# Interface mutations in a nanobody against a Campylobacter Mrr domain protein

Target sequence: MVEYIISFGLGSILTSGYFYIEIKKLNKQKEQEKIEKEKYIEELKQANIDKGIKYEFQIGRHFKGLGYKVYMKGVKEGKKDMGIDIIAYKDKEVLLIQCKNSIYPLKQDLIRKFIGDCHMYEKENNKYLNNKIIKRVIVSNSNMDKGCELYFQQHKVECNFLQIKEN

Starting nanobody (VHH) sequence: QVQLVESGGGLVQAGGSLRLSCAASGSISSKNIMGWYRQAPGKQRELVATITSGGSTNYADSVKGRFTISRDNAKNTVYLQMNSLKPEDTAVYYCRHLDYSSTYRWFYWGQGTQVTVSS

The predicted pose of the binder on its target:
């Protein structure tokens, strides 16, 4: 009787220990997969940031080739000034430029945000800009979508747009 | 690039008429909107009238029935016929050209022409 109780008890302990070890292995494997997935996502984010920076330099060179003096605001000032990437100067003209390097069509929400950012910049820098012709420019790898085109037609917002394919 | 040259401004008595012209030259898209804006001293620039390359027009309420916008696509020229002029129509009148497509949207402005309506 006692030998069966002890043997049965030890078998249950070993079986429980086995399942505990297997569960712990599965949890460790799940955690490692999560870490690798998070690392892969972060690498994709960094590659997209680098692609965006390369595009900004491409667009900067484009306007420099047209005779503008170019300030790479986004690169030099970092993410905090994400609304305006480039400021280009020529004679009385000042271009406030946002660059968008995406395979997806430009949407009107980005235009509204950009115009708000430009208004704030113009207000904060009025002393330097009050005698200049200011143009707001979105340069995009992709076209406008239909909603964006209609928005421009209906709202008479003074914002320029150029599609320039990435190299 | 698009260049705009306005003409036809001047001094006129109240109740009189003027016709403004704006000739566009350069690389002009088949889809564009031309229009007239005005700015009186101490005021913001305001819309007066627009016309699309397809002929659709839009007018500010203050000029409806008195002003007529038209265009000659062959000459890339827009006209503003201004009748029954009032002293409050006194302003610098600017031509604007919006050149556009799905890949391009760019505004161009003329240097303006003065319209003065004496009472």

The target was a type IV restriction endonuclease Mrr domain-containing protein from Campylobacter, or possibly one domain of it. The binder's third complementarity-determining region (CDR3) lay along a target strand, pairing backbone to backbone with Phe161 and Gln163. It also reached the adjoining target loop around Glu158 and a helix bearing Phe152.

All structures and binding effects described here are a prediction model's plausible estimates, and none was measured. Numbering is sequential along each chain and follows no antibody scheme. Every residue named from 135 upward belongs to the target, and the rest belong to the binder. The starting design served as the first baseline.

## Step 1

Binder Ser101 was mutated to Glu, Ser102 to Asp and Phe107 to Leu. Both serines had grazed target Met144, while Phe107 had rested against Glu158 and Cys159. The predicted effect was strongly negative, and no reliable binding pose emerged. The added acids may have been repelled by nearby target Glu149, although Leu107 could also have contributed.

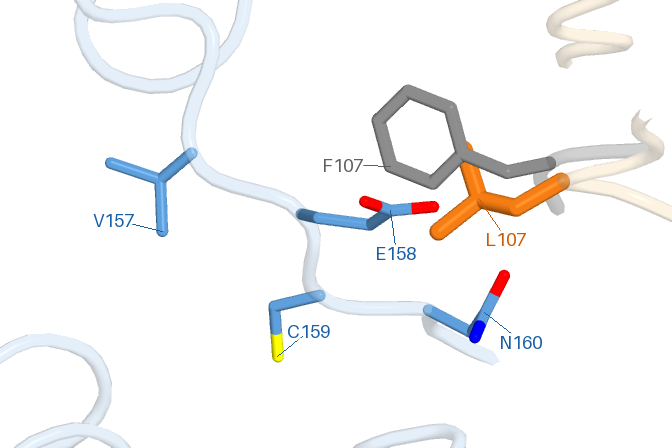
Phe107 to Leu, overlaid on the baseline pose, with the old side chain in gray, the new one in orange and target residues Val157 through Asn160 in blue. Each close-up shows one of several predicted models, with close polar atoms joined by dashes; the description keeps to bonds found in a majority of the models.

## Step 2

This step combined Tyr104 to Trp, Arg105 to Gly and Phe107 to Tyr. Tyr104 had contacted target Leu162 and Phe107 the Glu158 loop, while Arg105 had hydrogen-bonded to the backbones of Phe152, Val157, Cys159 and Phe161. The variant was a much poorer predicted binder, and its placement was uncertain. A flexible glycine in the paired stretch may have loosened CDR3.

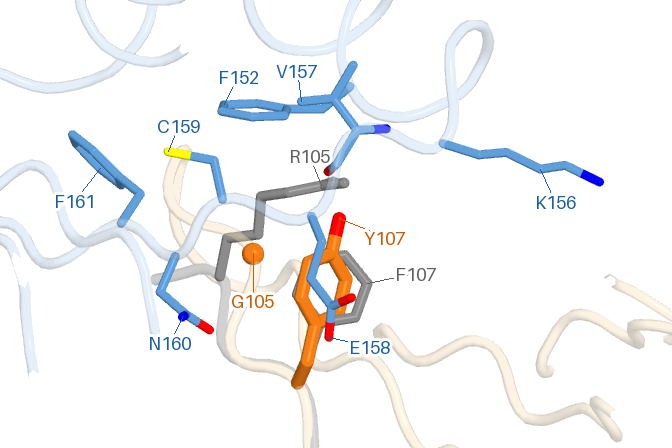
Phe107 to Tyr and Arg105 to Gly, overlaid on the baseline pose near target Phe152, Glu158 and Phe161.

## Step 3

Tyr100 was changed to Asn, Ser101 to Pro and Ser102 to Val. The tyrosine had brushed target Gln153, and the serines Met144. These mutations were expected to reduce affinity sharply. No dependable complex was available to show why, but proline and branched valine both restrict the backbone and may have distorted the loop.

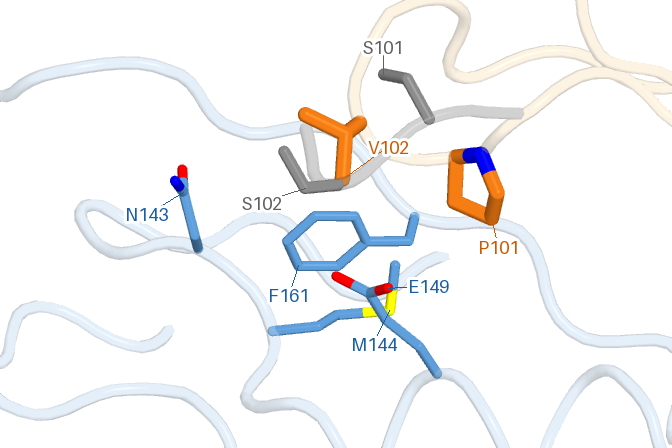
Ser102 to Val and Ser101 to Pro, overlaid on the baseline pose near target Asn143, Met144 and Glu149.

## Step 4

Tyr100 to Glu and Tyr104 to Phe altered rings that had lain beside target Gln153 and against Leu162, respectively. The pair was predicted to impair binding severely, and the pose became uncertain. Exchanging a ring for an acid was the larger chemical change, but the loss of the Tyr104 hydroxyl could not be excluded as a cause.

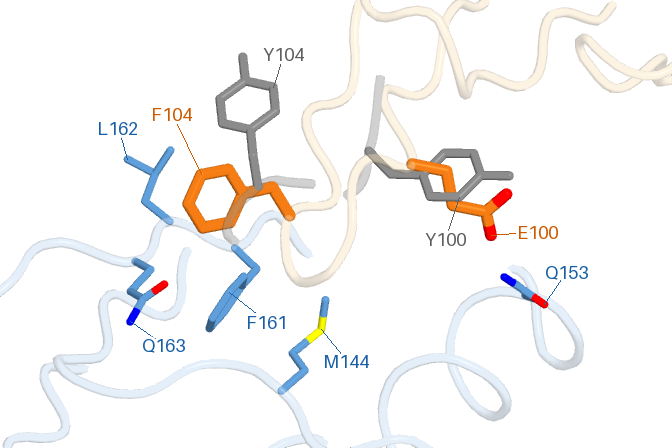
Tyr104 to Phe and Tyr100 to Glu, overlaid on the baseline pose near target Gln153 and Leu162.

## Step 5

Asn58 to Asp, in CDR2, accompanied Ser102 to Arg and Arg105 to Gln. Asn58 had made no consistent target contact, Ser102 had skimmed Asn143 and Met144, and Arg105 had leaned on Phe152 and Phe161. The combination was predicted to be very harmful. Without a trustworthy pose, the contacts offered no explanation.

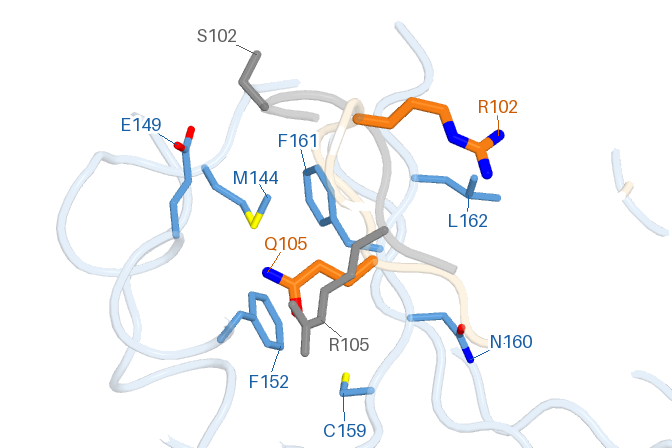
Arg105 to Gln and Ser102 to Arg, overlaid on the baseline pose near target Met144, Phe152 and Phe161.

## Step 6

The mutations were Ser101 to Leu, Ser102 to Gly and Arg105 to Asn. The serines had sat at the edge of target Met144, and the arginine against Phe152 and Phe161. A far poorer predicted binder resulted, with no well-defined position on the target. Glycine may have made the loop too mobile, though its effect was not isolated.

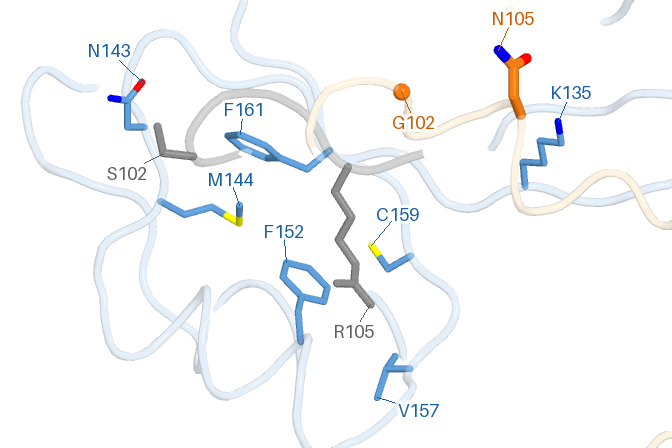
Arg105 to Asn and Ser102 to Gly, overlaid on the baseline pose near target Met144, Phe152 and Phe161.

## Step 7

Asn58, which lacked a regular target partner, became Val, and Tyr104, which had covered target Leu162, became Arg. The predicted effect was negative, and the new contacts could not be assigned reliably. A charged side chain probably suited the nonpolar leucine less well than an aromatic ring did.

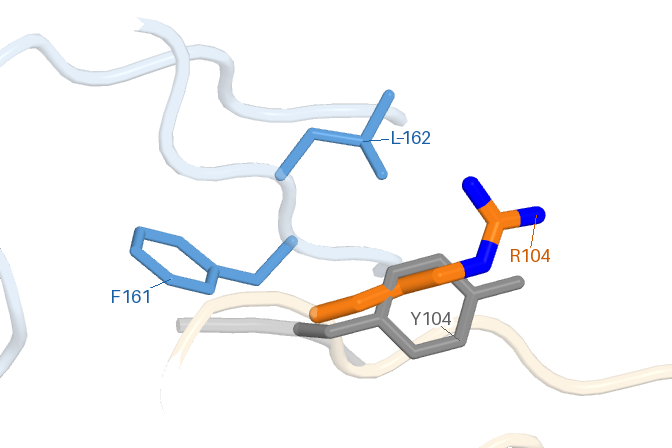
Tyr104 to Arg beside target Phe161 and Leu162.

## Step 8

Ser102 was mutated to Asn, Arg105 to Thr and Phe107 to Pro. Ser102 had made only glancing contacts, whereas the backbones of Arg105 and Phe107 had hydrogen-bonded to target Phe161 and Asn160, respectively. The set was expected to reduce affinity greatly and gave no convincing pose. Proline has no backbone amide hydrogen and may have disrupted the bonding along the strand.

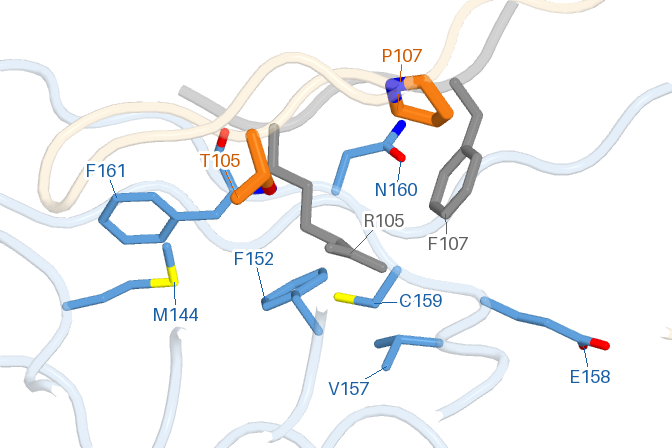
Arg105 to Thr and Phe107 to Pro beside target Phe152, Asn160 and Phe161.

## Step 9

Met34 to Arg, in CDR1, was combined with Thr103 to Asn and Arg105 to Asn. Met34 had no persistent target contact, and Thr103 had paired with target Gln163. Arg105 had paired with Phe161 and bonded through its side chain to the backbones of Phe152, Val157 and Cys159. The mutations were predicted to improve binding greatly, and this variant replaced the starting design as the baseline.

Both asparagines preserved the backbone pairing, and Asn105 still lay against Phe152, although the arginine's side-chain bonds were gone. Arg34 made no lasting contact. Binder Leu98 gained packing with target Gln153 and Phe107 with Asn160, while Trp106 lost its contact with Leu162. A shorter residue at 105 may have let CDR3 settle closer to the helix. However, Asn105 was also present in step 6, so its value may depend on its neighbors, and no single mutation could be credited.

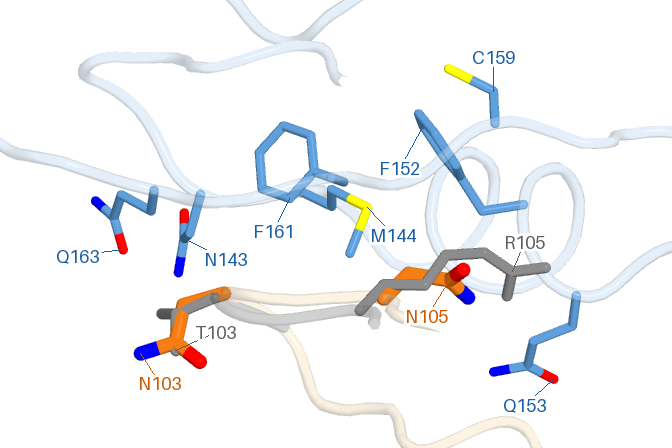
Arg105 to Asn and Thr103 to Asn beside target Phe152, Phe161 and Gln163.

## Step 10

Leu98 was changed to Ile, Ser102 to Arg and Tyr108 to Leu. In the new baseline, Leu98 had contacted target Gln153, Ser102 had bonded through its backbone to Met144 and Glu149, and Tyr108 had grazed Lys135. The predicted effect was markedly negative, leaving the pose unresolved. Isoleucine's different branching may have fitted Gln153 poorly, and Arg102, also present in step 5, was another possible cause.

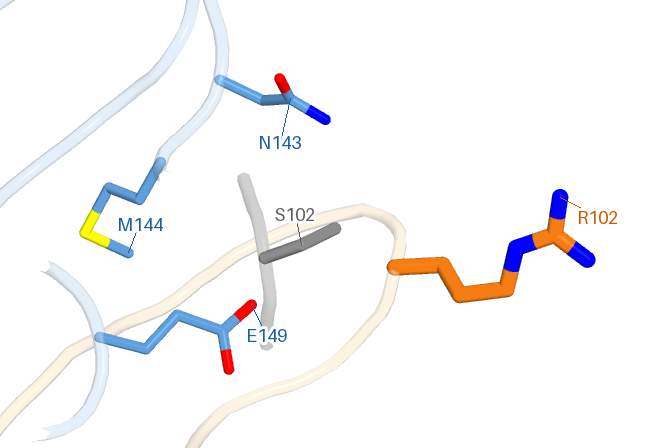
Ser102 to Arg, overlaid on the baseline pose near target Asn143, Met144 and Glu149.

## Step 11

Ser102 to Lys was paired with Phe107 to Ile. The serine backbone had bonded to target Met144 and Glu149, and the phenylalanine had spanned Glu158, Cys159 and Asn160. This pair was expected to enhance affinity and was carried into the baseline.

Lys102 kept the Met144 bond, lost the one to Glu149 and rested against Asn143. Ile107 retained contact with Glu158 and the backbone bond to Asn160. Target Glu158 also gained a salt bridge with binder Arg96, plus a hydrogen bond and packing with Trp109. Removing the ring at 107 plausibly gave these partners access to the acid, although Lys102 may have shared in the gain.

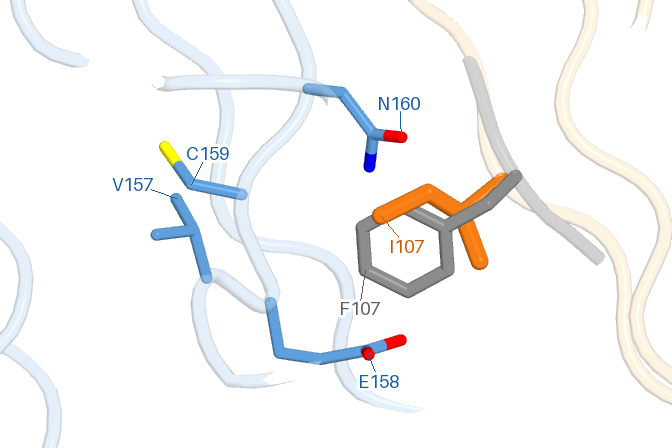
Phe107 to Ile beside target Glu158, Cys159 and Asn160.

## Step 12

Arg96, the salt-bridge partner of target Glu158, became Gln, and Asn103, which had hydrogen-bonded to Gln163 through both backbone and side chain, became Ser. These changes were predicted to be highly harmful, and the binder could not be placed with confidence. Neutral glutamine cannot form a salt bridge, and serine may have been too short to engage Gln163 fully.

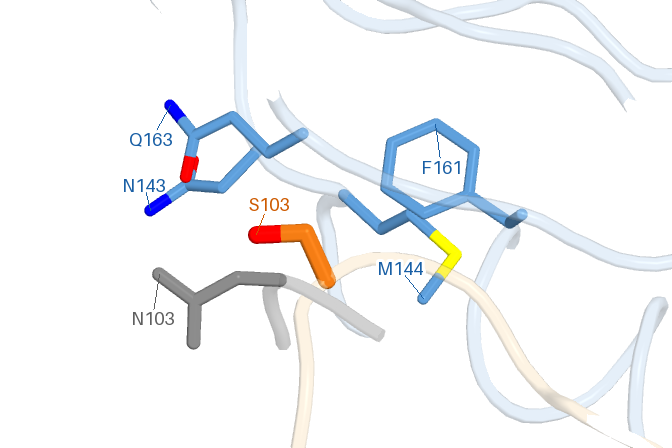
Asn103 to Ser, overlaid on the baseline pose near target Asn143 and Gln163.

## Step 13

Ile33 to Thr, in CDR1, and Asn103 to Gly replaced residues that had lain against target Gln153 and Gln163, respectively. The result was a much poorer predicted binder. Thr33 made no stable contact, Gly103 kept only the backbone bond to Gln163, and Lys102 lost its bond to target Met144. Backbone pairing thus appeared to need support from side chains at one or both mutated positions.

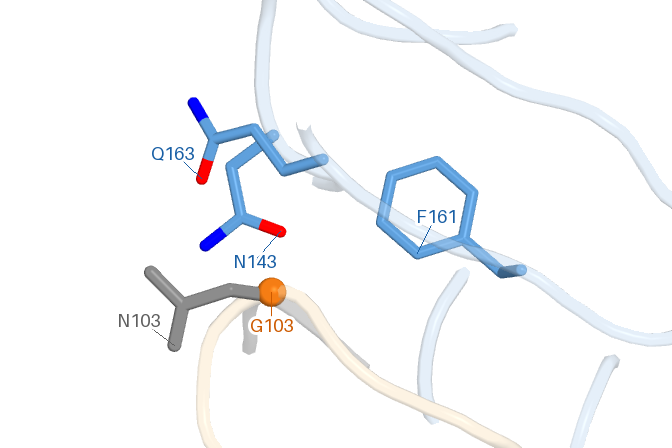
Asn103 to Gly beside target Asn143, Phe161 and Gln163.

## Step 14

Asn105 was mutated to Trp and Ile107 to Pro. Asn105 had contacted target Phe152 and paired with Phe161, while Ile107 had contacted Glu158 and bonded to Asn160. Together the mutations were predicted to impair binding heavily.

Trp105 kept the pairing and spread across Met144, Glu149, Phe152, Gln153 and Phe161, and binder Arg45 and Trp109 reached target Lys156. However, Pro107 lacked the Asn160 hydrogen bond, and both the Arg96 salt bridge and the Leu98 contact with Gln153 disappeared. The broader packing apparently did not compensate for these specific losses.

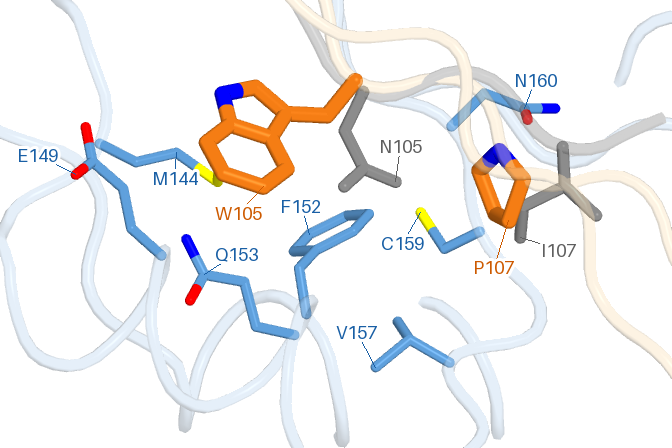
Asn105 to Trp and Ile107 to Pro beside target Met144, Phe152, Gln153 and Asn160.

## Step 15

This step introduced Ile33 to Trp, Arg96 to Ser and Tyr100 to Leu. Ile33 and Tyr100 had both pressed against target Gln153, and Arg96 had paired with Glu158. A large reduction in affinity was expected, and no credible pose was found. Serine removed the complementary charge, while tryptophan may have crowded Gln153.

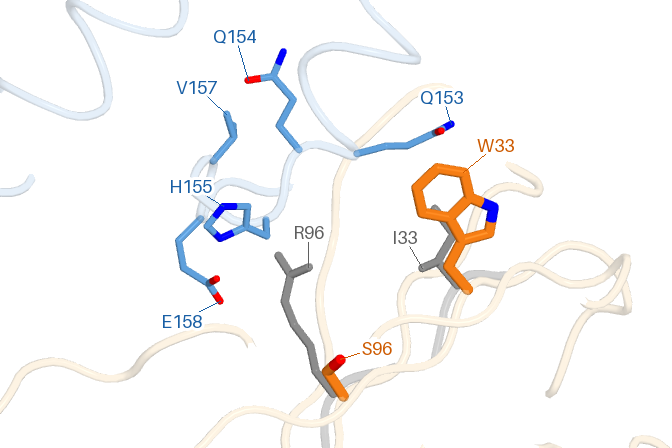
Arg96 to Ser and Ile33 to Trp, overlaid on the baseline pose near target Gln153, His155 and Glu158.

## Step 16

Ile33 and Leu98, both in contact with target Gln153, were each mutated to Asp. The predicted effect was strongly negative. Asp33 formed a salt bridge with target Lys156, which Asp98 only brushed and which binder Thr50 and Arg96 now contacted. The Arg96 bridge to Glu158 was lost, as were the contacts of Leu47 with His155 and Trp106 with Lys135. The new charge pair seemed a poor exchange for nonpolar packing around Gln153.

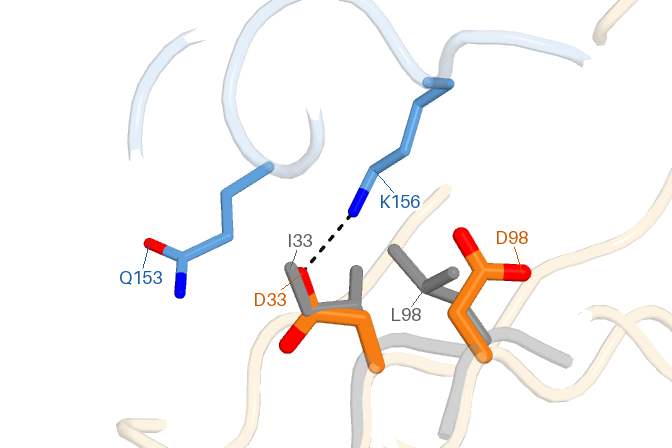
Ile33 to Asp and Leu98 to Asp beside target Gln153 and Lys156.

## Step 17

Tyr100, which had rested on target Gln153, became His, and Ser101, in light contact with Met144 and Glu149, became Thr. The pair was predicted to be very harmful and left the binding geometry uncertain. The smaller, more polar histidine ring may have covered Gln153 less effectively.

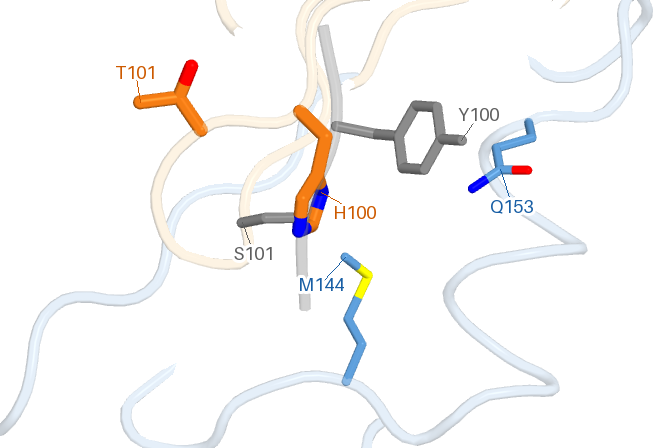
Tyr100 to His and Ser101 to Thr, overlaid on the baseline pose near target Met144 and Gln153.

## Step 18

Tyr100 to His was next combined with Ser101 to Ala, at the same positions facing target Gln153 and Met144. The variant was a far poorer predicted binder. The pose shifted, neither new residue held a target contact, and Trp106 left target Lys135. The histidine shared with step 17 pointed to loss of the tyrosine as the cause, although Ser101 was also replaced both times.

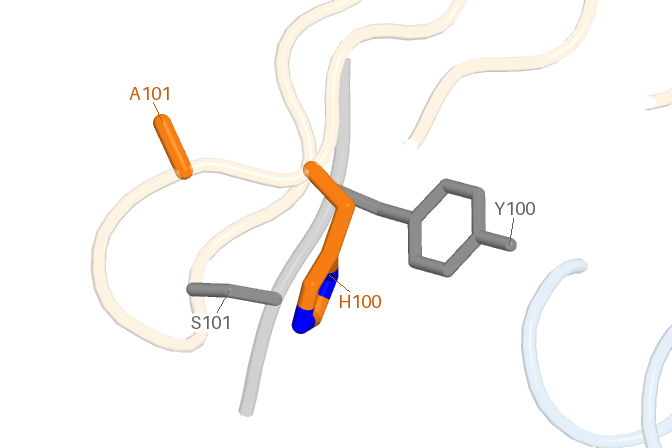
Tyr100 to His and Ser101 to Ala, with the baseline binder overlaid on the new pose.

## Final design and target preferences

The best design came from step 11 and was a far better predicted binder than the start. It carried Met34 to Arg, Ser102 to Lys, Thr103 to Asn, Arg105 to Asn and Phe107 to Ile.

Final sequence: QVQLVESGGGLVQAGGSLRLSCAASGSISSKNIRGWYRQAPGKQRELVATITSGGSTNYADSVKGRFTISRDNAKNTVYLQMNSLKPEDTAVYYCRHLDYSKNYNWIYWGQGTQVTVSS

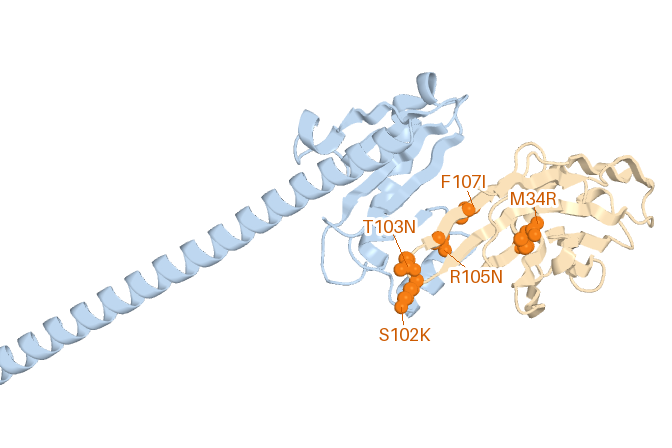
The final complex, with the target in pale blue, the binder in pale orange and the side chains that differ from the start as orange spheres.

The final interface was predicted with confidence, but because mutations were always made in groups, individual preferences remain inferences. The predictions favored an extended CDR3 whose backbone at 102, 103, 105 and 107 hydrogen-bonded to target Met144, Gln163, Phe161 and Asn160, respectively. The preferred combination had lysine at 102, compact amides at 103 and 105, and an aliphatic isoleucine at 107. Between them, aromatic Tyr104 covered target Leu162, and Trp106 covered Lys135, Val137 and Asn160.

Beside the strand, the predictions favored nonpolar or aromatic side chains at binder 33, 98 and 100 around target Gln153, and a positive charge at 96 facing Glu158. Framework residues completed the site, with Trp109 against Glu158, and Tyr37 and Leu47 against His155. The predictions argued against glycine or proline in the contacting stretch of CDR3, acids around Gln153, replacement of the tyrosines at 100 and 104, and added bulk that came at the expense of backbone hydrogen bonds or the Glu158 salt bridge.